Designing an antibody Fv against CyaY

A tryptophan sits among the strands of the iron-sulfur cluster assembly protein CyaY from Burkholderia cenocepacia, in a site that also includes a glycine-rich stretch and a loop arginine. The binder facing it is an antibody Fv. All structures and outcomes here come from computational prediction, and none has been checked by experiment.

Target sequence: MSDTEYLARAEAVLAAVERTVDVANDGDHDIDLERNGSVLTLTFENGSKIIVNLQPPMKEVWIAAKAGGFHYRFIDGEWRDTRTGTEFFSALTDYATQQAGLPITFSA

Starting design: VH: EVQLVQSGAEVKKPGASVKVSCKASGYDFKYYPTHWVRQAPGQGLEWIGGIVPVLDLTIYRRKFQGRVTMTADTSTSTVYMELSSLRSEDTAVYYCARAFGDFLDYWGQGTLVTVSS VL: DVQVTQSPSSLSASVGDRVTITCRSSQSPESSLIIIVISWYLHKPGKAPQLLIYETSKRASGVPDRFSGSGSGTDFTLTISSLQPEDFATYYCMQLLYWRVTFGQGTKVEIK

A model of the two together, with the target as the first chain:
């Protein structure tokens, strides 16, 4: 995958996360969303954070959450965990739901 | 190039404290955890704790809880590990290491801390 | 507390020998989101530890192909297919999960 293709696909991930958080905040959520370049910071009401950031040298997208640090590569049309193969938005849904204490579903 | 450079050797008396620094360069420091690992003479590697600057999170091994404090200064890309109430069994080489996901890819050169009366 | 048990604690071997070191985690896999992976480190006196293998089976940059890692679940293996004089060292396996690090006890490899 070229650098240009990576950046386009990875930026789409950040945009999708932003859209989901914006929609969730129109409902019952109160998630502080901060974007700084290639880094998204989600801060939940209990003060915990999730960081989603781009890692162009590895062509990866990273999640740092309370549960740990997780790395994703674009494989077969999806961003998949480099260890488990779990799809990015499904995993983020689980981590964010645990930290928010209220269901939130992320999707592309 | 990724580098972790630690402060120099320390000699301390029992009951004192020691603060070891680990200065990072060549990468965006705040997005990578830094862990501290020590090796006492004749012993294996022992994890002390870690710090995740972007999450404002510190995690200590239970054995060290209450005696260790880890801090990060993102403006200088430096992690500090302070160990208090030193005992002779705390004599060891102390390493800082960067985590990349689930492994430690770059290590500092080590800092010898000697605790003797 | 999670234990990572490494075996053997020491061994002696000749140049050219095949060496196998095992590592077992006491942590059970909890879900499809969480799996156990192991990294392996070489440690020589007076030097910092050096990463050899990450994510169970991937060689770190510059590591010779005589080093290989394998395993799944809770059982893992480091193999040195043809031991060289520079491979005299202590080897450690390590698990990093939930931001916590657990080392095995170490295996000292001595060259005859």
């Amino acid at each position: 995958m070229s650098d240009t293709e990576y950046l386009a696909r990875a930026e789409a991930v950040l945009a999708a996360v932003e859209r989901t958080v914006d929609v969730a905040n129109d409902g019952d959520h109160d998630i502080d969303l901060e974007r700084n370049g290639s880094v998204l910071t989600l801060t939940f009401e209990n003060g915990s954070k999730i960081i989603v950031n781009l890692q162009p040298p590895m062509k990866e997208v990273w999640i740092a959450a309370k549960a740990g640090g997780f790395h994703y590569r674009f494989i077969d049309g999806e961003w998949r965990d480099t260890r488990t193969g779990t799809e990015f938005f499904s995993a983020l849904t689980d981590y964010a739901t645990q930290q928010a204490g209220l269901p939130i579903t992320f999707s592309a | 190039e990724v580098q972790l450079v630690q402060s120099g050797a320390e000699v301390k008396k029992p009951g004192a404290s020691v603060k070891v620094s680990c200065k990072a360069s060549g990468y965006d420091f705040k997005y990578y955890p830094t862990h501290w690992v020590r090796q006492a003479p004749g012993q294996g590697l022992e994890w002390i704790g870690g710090i995740v600057p972007v999450l404002d999170l510190t995690i200590y091994r239970r054995k060290f809880q209450g005696r260790v404090t880890m801090t990060a200064d993102t403006s200088t890309s430096t992690v500090y590990m302070e160990l208090s109430s030193l005992r002779s069994e705390d004599t060891a080489v102390y390493y800082c290491a960067r985590a990349f996901g689930d492994f430690l890819d770059y290590w500092g050169q080590g800092t010898l801390v000697t605790v003797s009366s | 507390d999670v234990q990572v048990t490494q075996s053997p604690s020491s061994l002696s071997a000749s140049v050219g020998d095949r060496v196998t070191i095992t590592c077992r985690s006491s942590q059970s896999p909890e879900s499809s989101l969480i799996i156990i992976v192991i990294s392996w480190y070489l440690h020589k006196p007076g030097k910092a530890p050096q990463l050899l293998i990450y994510e169970t089976s991937k060689r770190a940059s510059g590591v010779p192909d005589r080093f290989s890692g394998s395993g799944s679940g809770t059982d893992f293996t480091l193999t040195i297919s043809s031991l060289q004089p520079e491979d005299f060292a202590t080897y450690y396996c390590m698990q990093l999960l939930y931001w916590r690090v657990t080392f095995g006890q170490g295996t000292k490899v001595e060259i005859k």

H: and L: mark the binder's heavy and light chains, while target residues carry no prefix. Numbering is sequential along each chain.

Problem: Round 1 applies H:F100Y/L:V37T/L:W99Y to the starting design. H:F100 rests against M58, W62 and H71, and L:V37 touches R83. L:W99 covers G68 and G69 and hydrogen-bonds to the A65 and K66 backbone. How does the variant rank?

Solution: It ranks far better and becomes the working design. H:Y100 keeps the ring contacts and adds a hydrogen bond to E60, L:T37 leaves R83, and L:Y99 bonds to the A65 and G68 backbone. L:L33 also gains Y95. Pairing a hydroxyl with a carboxylate may help, but this round isolates no mutation.

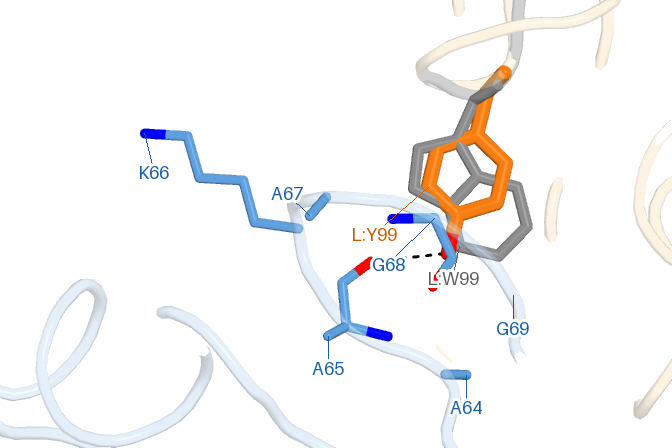
L:W99Y beside target residues A64 to G69, with the old side chain gray, the new one orange and the target blue. Dashes in these pictures mark polar contacts in a single prediction; the text follows the consensus of the predictions, so the two can differ.

Problem: Round 2 tries the reversal L:Y99W. The tyrosine lies on G68 and bonds to the A65 and G68 backbone. Does the choice of ring matter?

Solution: The mutation is predicted to be neutral, and tyrosine stays. Tryptophan covers A64, G68 and G69 and bonds to the A65 and K66 backbone, while H:D56 loses its salt bridge to K49. Either ring can donate a hydrogen bond and lie against glycines, so the earlier gain probably owes more to one or both of the other mutations.

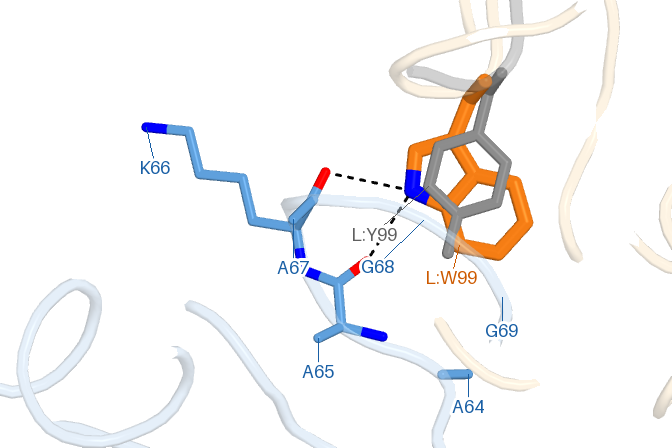
L:Y99W beside target residues A64 to G69.

Problem: Round 3 makes H:F29I in the first heavy-chain loop, where the phenylalanine has no lasting target contact. What follows?

Solution: The variant ranks slightly better and is carried forward. Isoleucine makes no lasting contact either, so the contacts do not explain the gain.

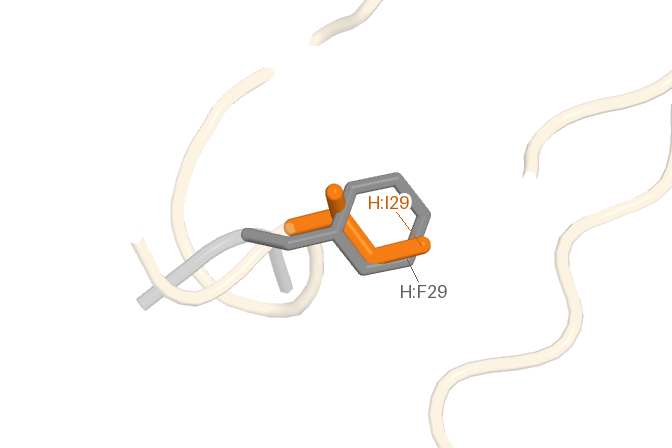
H:F29I, with no target residue near enough to draw.

Problem: Round 4 makes L:I34M in the first light-chain loop, where the isoleucine grazes F70. How does methionine compare?

Solution: It gives a slightly poorer predicted binder and is dropped. Methionine only brushes A67 and F70. L:L33 and L:T37 gain contacts with R83, but H:D102 stops packing there and L:L33 loses Y95. The longer side chain may unsettle its neighbors for little return.

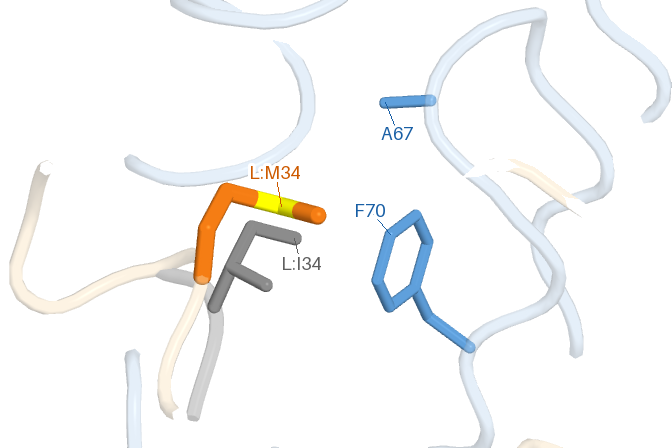
L:I34M with target residues A67 and F70.

Problem: Round 5 tests L:L33N/L:Y98R. The leucine nestles against T86 and the helix residues A91, D94 and Y95, and the tyrosine touches A67. What is the net effect?

Solution: The pair is predicted to be harmless but is not adopted. L:N33 loses the leucine's contacts, while L:R98 still reaches A67. R83 loses packing from H:D102 but gains L:T37 and a hydrogen bond to the L:I35 backbone, which may compensate.

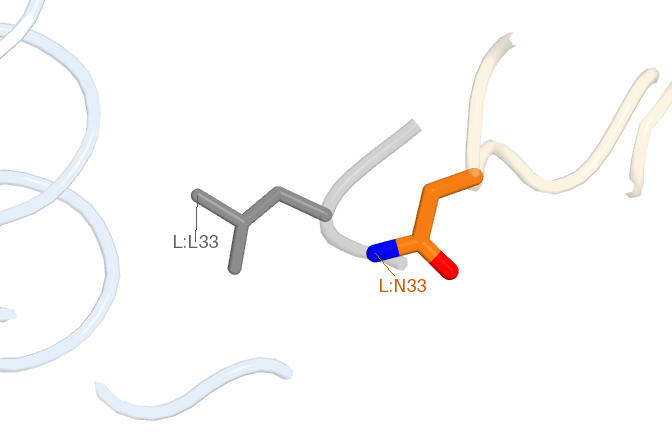
L:L33N, with the old binder overlaid on the new pose and no target residue near enough to draw.

Problem: Round 6 combines H:Y31L/H:Y32I/L:E55W. H:Y31 contacts V39 and N53, H:Y32 meets W62, and L:E55 lies against R83. Where does this variant land?

Solution: It ranks far worse and is discarded. H:L31 keeps only V39, H:I32 still meets W62, and L:W55 touches T82 and R83. Contacts around R83 rearrange, and L:L33 loses T86 and A91. Smaller aliphatic groups may replace the rings poorly, or arginine may prefer an acidic neighbor; these causes cannot be separated.

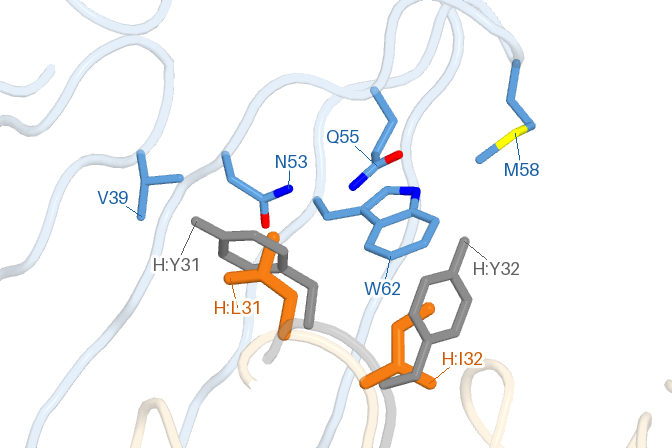
H:Y31L/H:Y32I with target residues V39, N53, Q55, M58 and W62.

Problem: Round 7 introduces H:Y100S/L:Y98T/L:Y99T in the third loop of each chain. H:Y100 engages E60, W62 and H71, L:Y98 touches A67, and L:Y99 lies along A65, K66 and G68. What do small hydroxyl-bearing residues do here?

Solution: Together they are predicted to destabilize the complex greatly, so the working design stands. The binder can no longer be placed reliably. Serine and threonine probably lack the reach and surface of the rings, though no single mutation can be blamed.

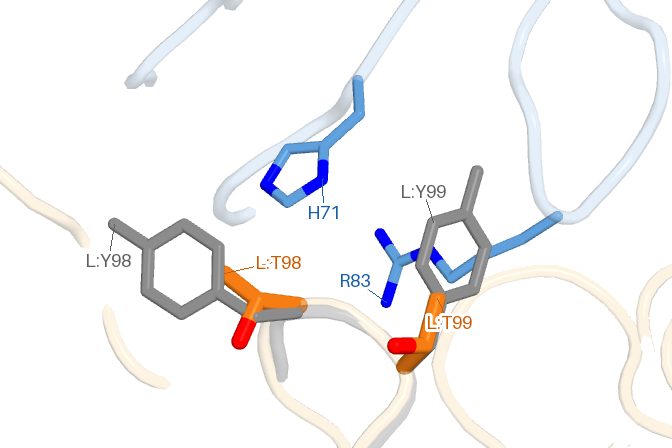
L:Y98T/L:Y99T with target residues H71 and R83, the old binder overlaid on the new pose.

Problem: Round 8 pairs H:V54W/L:E55M in the second loops. The valine sits on I51 and the glutamate against R83. How does the pair fare?

Solution: This is a far poorer predicted binder, with an uncertain placement, and it is set aside. Tryptophan may be too bulky beside I51. Alternatively, losing the negative charge near R83 may matter, a change shared with round 6.

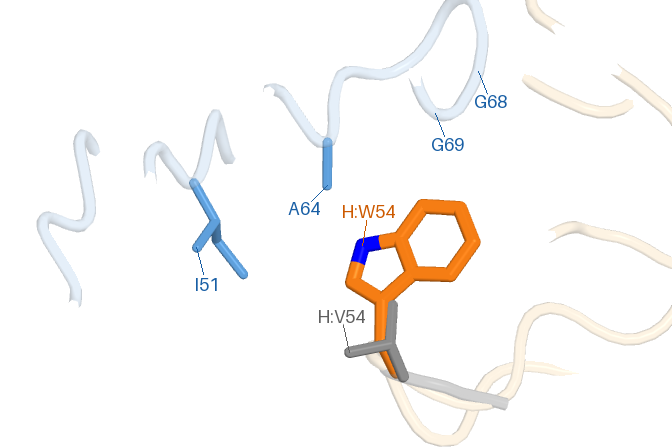
H:V54W with target residues I51, A64, G68 and G69, the old binder overlaid on the new pose.

Problem: Round 9 tries H:Y32F/L:Y98Q. These tyrosines contact W62 and A67, respectively. What happens to the ranking?

Solution: The variant ranks worse and is not kept. H:F32 still meets W62, but L:Q98 only skims A67. Despite added contacts with M58, G69 and R83 elsewhere, H:D102 stops packing against R83 and L:L33 loses T86 and A91. Either the missing heavy-chain hydroxyl or the glutamine could be shifting the fit.

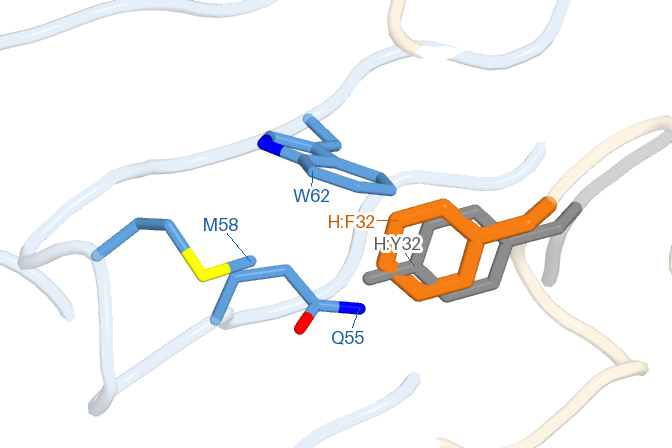
H:Y32F with target residues Q55, M58 and W62.

Problem: Round 10 makes H:K30T/L:Y98A. The lysine has no persistent target contact, and the tyrosine rests on A67. What is the effect?

Solution: The pair is predicted to be slightly beneficial and joins the working design. H:T30 stays off the target, L:A98 lightly brushes K66, A67 and G68, and L:Y99 loses K66. A ring at L:98 appears dispensable, but the contacts offer no clear reason for the gain.

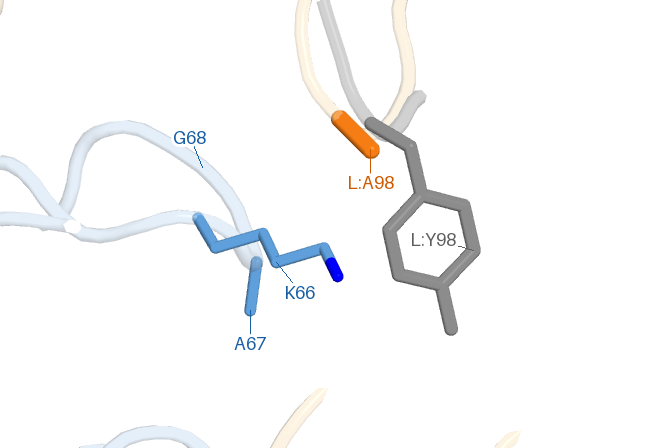
L:Y98A with target residues K66, A67 and G68.

Problem: Round 11 tests H:Y100F/L:I35K. The tyrosine bonds to E60 and lies against W62 and H71, while the isoleucine touches T84. How does the variant compare?

Solution: It ranks about the same, leaving the working design unchanged. H:F100 gives up the E60 bond but contacts M58, W62 and H71, and L:K35 grazes T84. Some packing by H:D102 and L:L33 disappears. The ring at H:100 seems to matter more than its hydroxyl, unless the lysine masks a cost.

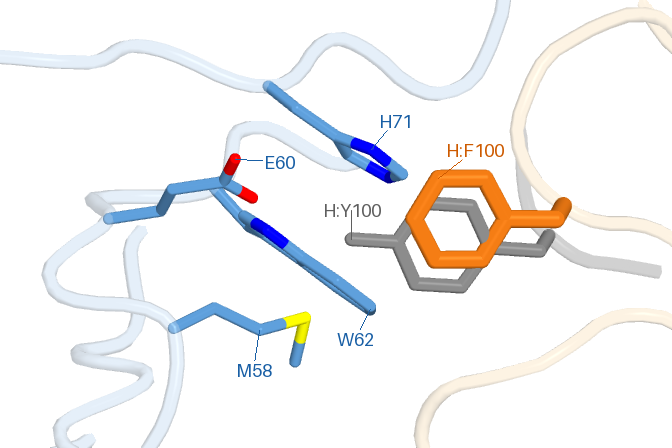
H:Y100F with target residues M58, E60, W62 and H71.

Problem: Round 12 combines H:Y100F/L:S32A/L:L33N. The tyrosine engages E60, W62 and H71, the serine skims T84 and T86, and the leucine covers T86, A91, D94 and Y95. What results?

Solution: The set is predicted to be slightly deleterious and is left behind. H:F100 packs without the E60 bond, neither L:A32 nor L:N33 holds a contact, and L:I34 loses F70. New light-chain contacts with K66, A67 and R83 may soften these losses.

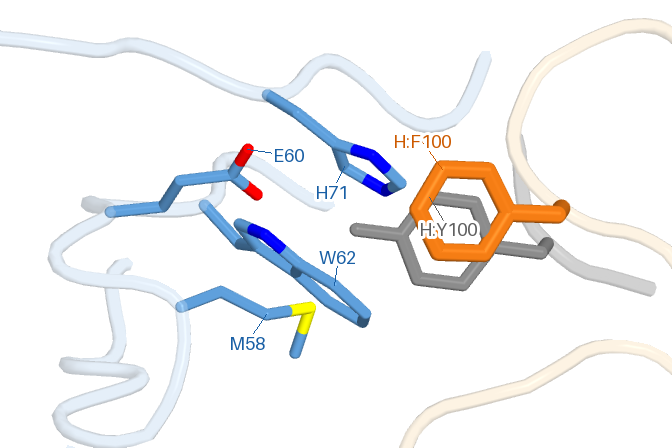
H:Y100F beside target residues M58, E60, W62 and H71.

Problem: Round 14 is H:Y100F/L:L33N's turn only after round 13, which applies H:D102R/L:L33R/L:A98F. The aspartate forms a salt bridge with R83, the leucine covers T86 and the helix, and the alanine brushes K66 to G68. How does round 13 rank?

Solution: It ranks far worse, yields no dependable binding geometry, and is rejected. Repulsion between H:R102 and R83 is a plausible cause, although the two larger light-chain residues may contribute.

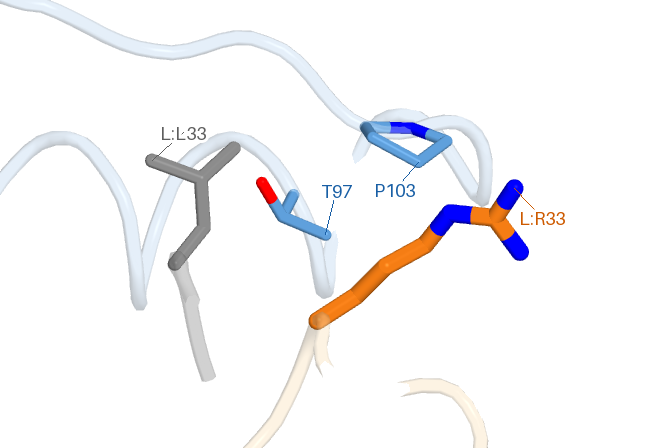
L:L33R with target residues T97 and P103, the old binder overlaid on the new pose.

Problem: Round 14 makes H:Y100F/L:L33N with L:S32 in place. Again the tyrosine engages E60, W62 and H71, and the leucine covers T86 and the helix. What is expected?

Solution: The pair is predicted to be harmful and is not retained. H:F100 contacts M58, W62 and H71, but the E60 bond and the leucine's contacts vanish. Packing is also lost from H:Y31, H:D102 and L:I34, despite new contacts at A65 and R83. Each mutation is tolerated with another partner in rounds 5 and 11, so the two anchors may back each other up.

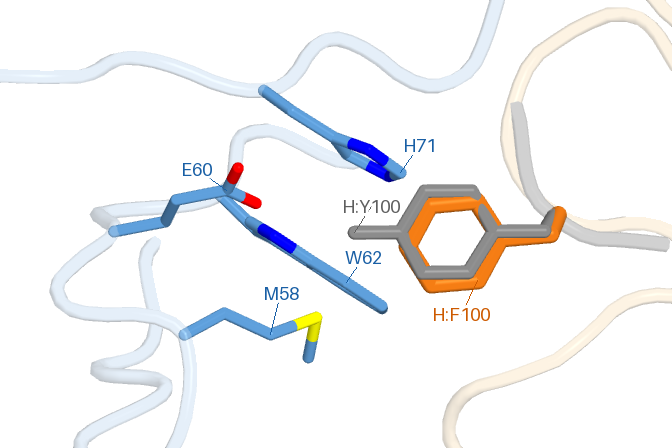
H:Y100F among target residues M58, E60, W62 and H71.

The best design overall is the working design from round 10, carrying H:F29I/H:K30T/H:F100Y/L:V37T/L:Y98A/L:W99Y. It ranks far better than the start, and its interface is predicted with confidence.

Final design: VH: EVQLVQSGAEVKKPGASVKVSCKASGYDITYYPTHWVRQAPGQGLEWIGGIVPVLDLTIYRRKFQGRVTMTADTSTSTVYMELSSLRSEDTAVYYCARAYGDFLDYWGQGTLVTVSS VL: DVQVTQSPSSLSASVGDRVTITCRSSQSPESSLIIITISWYLHKPGKAPQLLIYETSKRASGVPDRFSGSGSGTDFTLTISSLQPEDFATYYCMQLLAYRVTFGQGTKVEIK

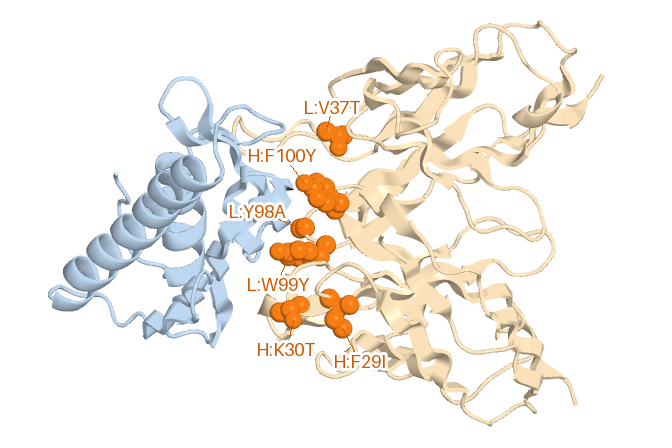
The final complex, with the target pale blue, the binder pale orange and side chains that differ from the start as orange spheres.

The predictions favor aromatic rings over the target's strands: tyrosine at H:100 against W62 and H71, within reach of E60, and tyrosine or tryptophan at L:99 along the backbone from A65 to G68. They also favor keeping tyrosines at H:31 and H:32, a compact hydrophobic residue at H:54 beside I51, leucine at L:33 on the helix, and acidic residues at H:102 and L:55 around R83. L:98 can be small.

Most of these preferences are inferred from combined mutations. With that caution, the predictions argue against stripping several rings at once, crowding I51, replacing the acids around R83 with hydrophobic or positive groups, and giving up the E60 bond and the helix contact together.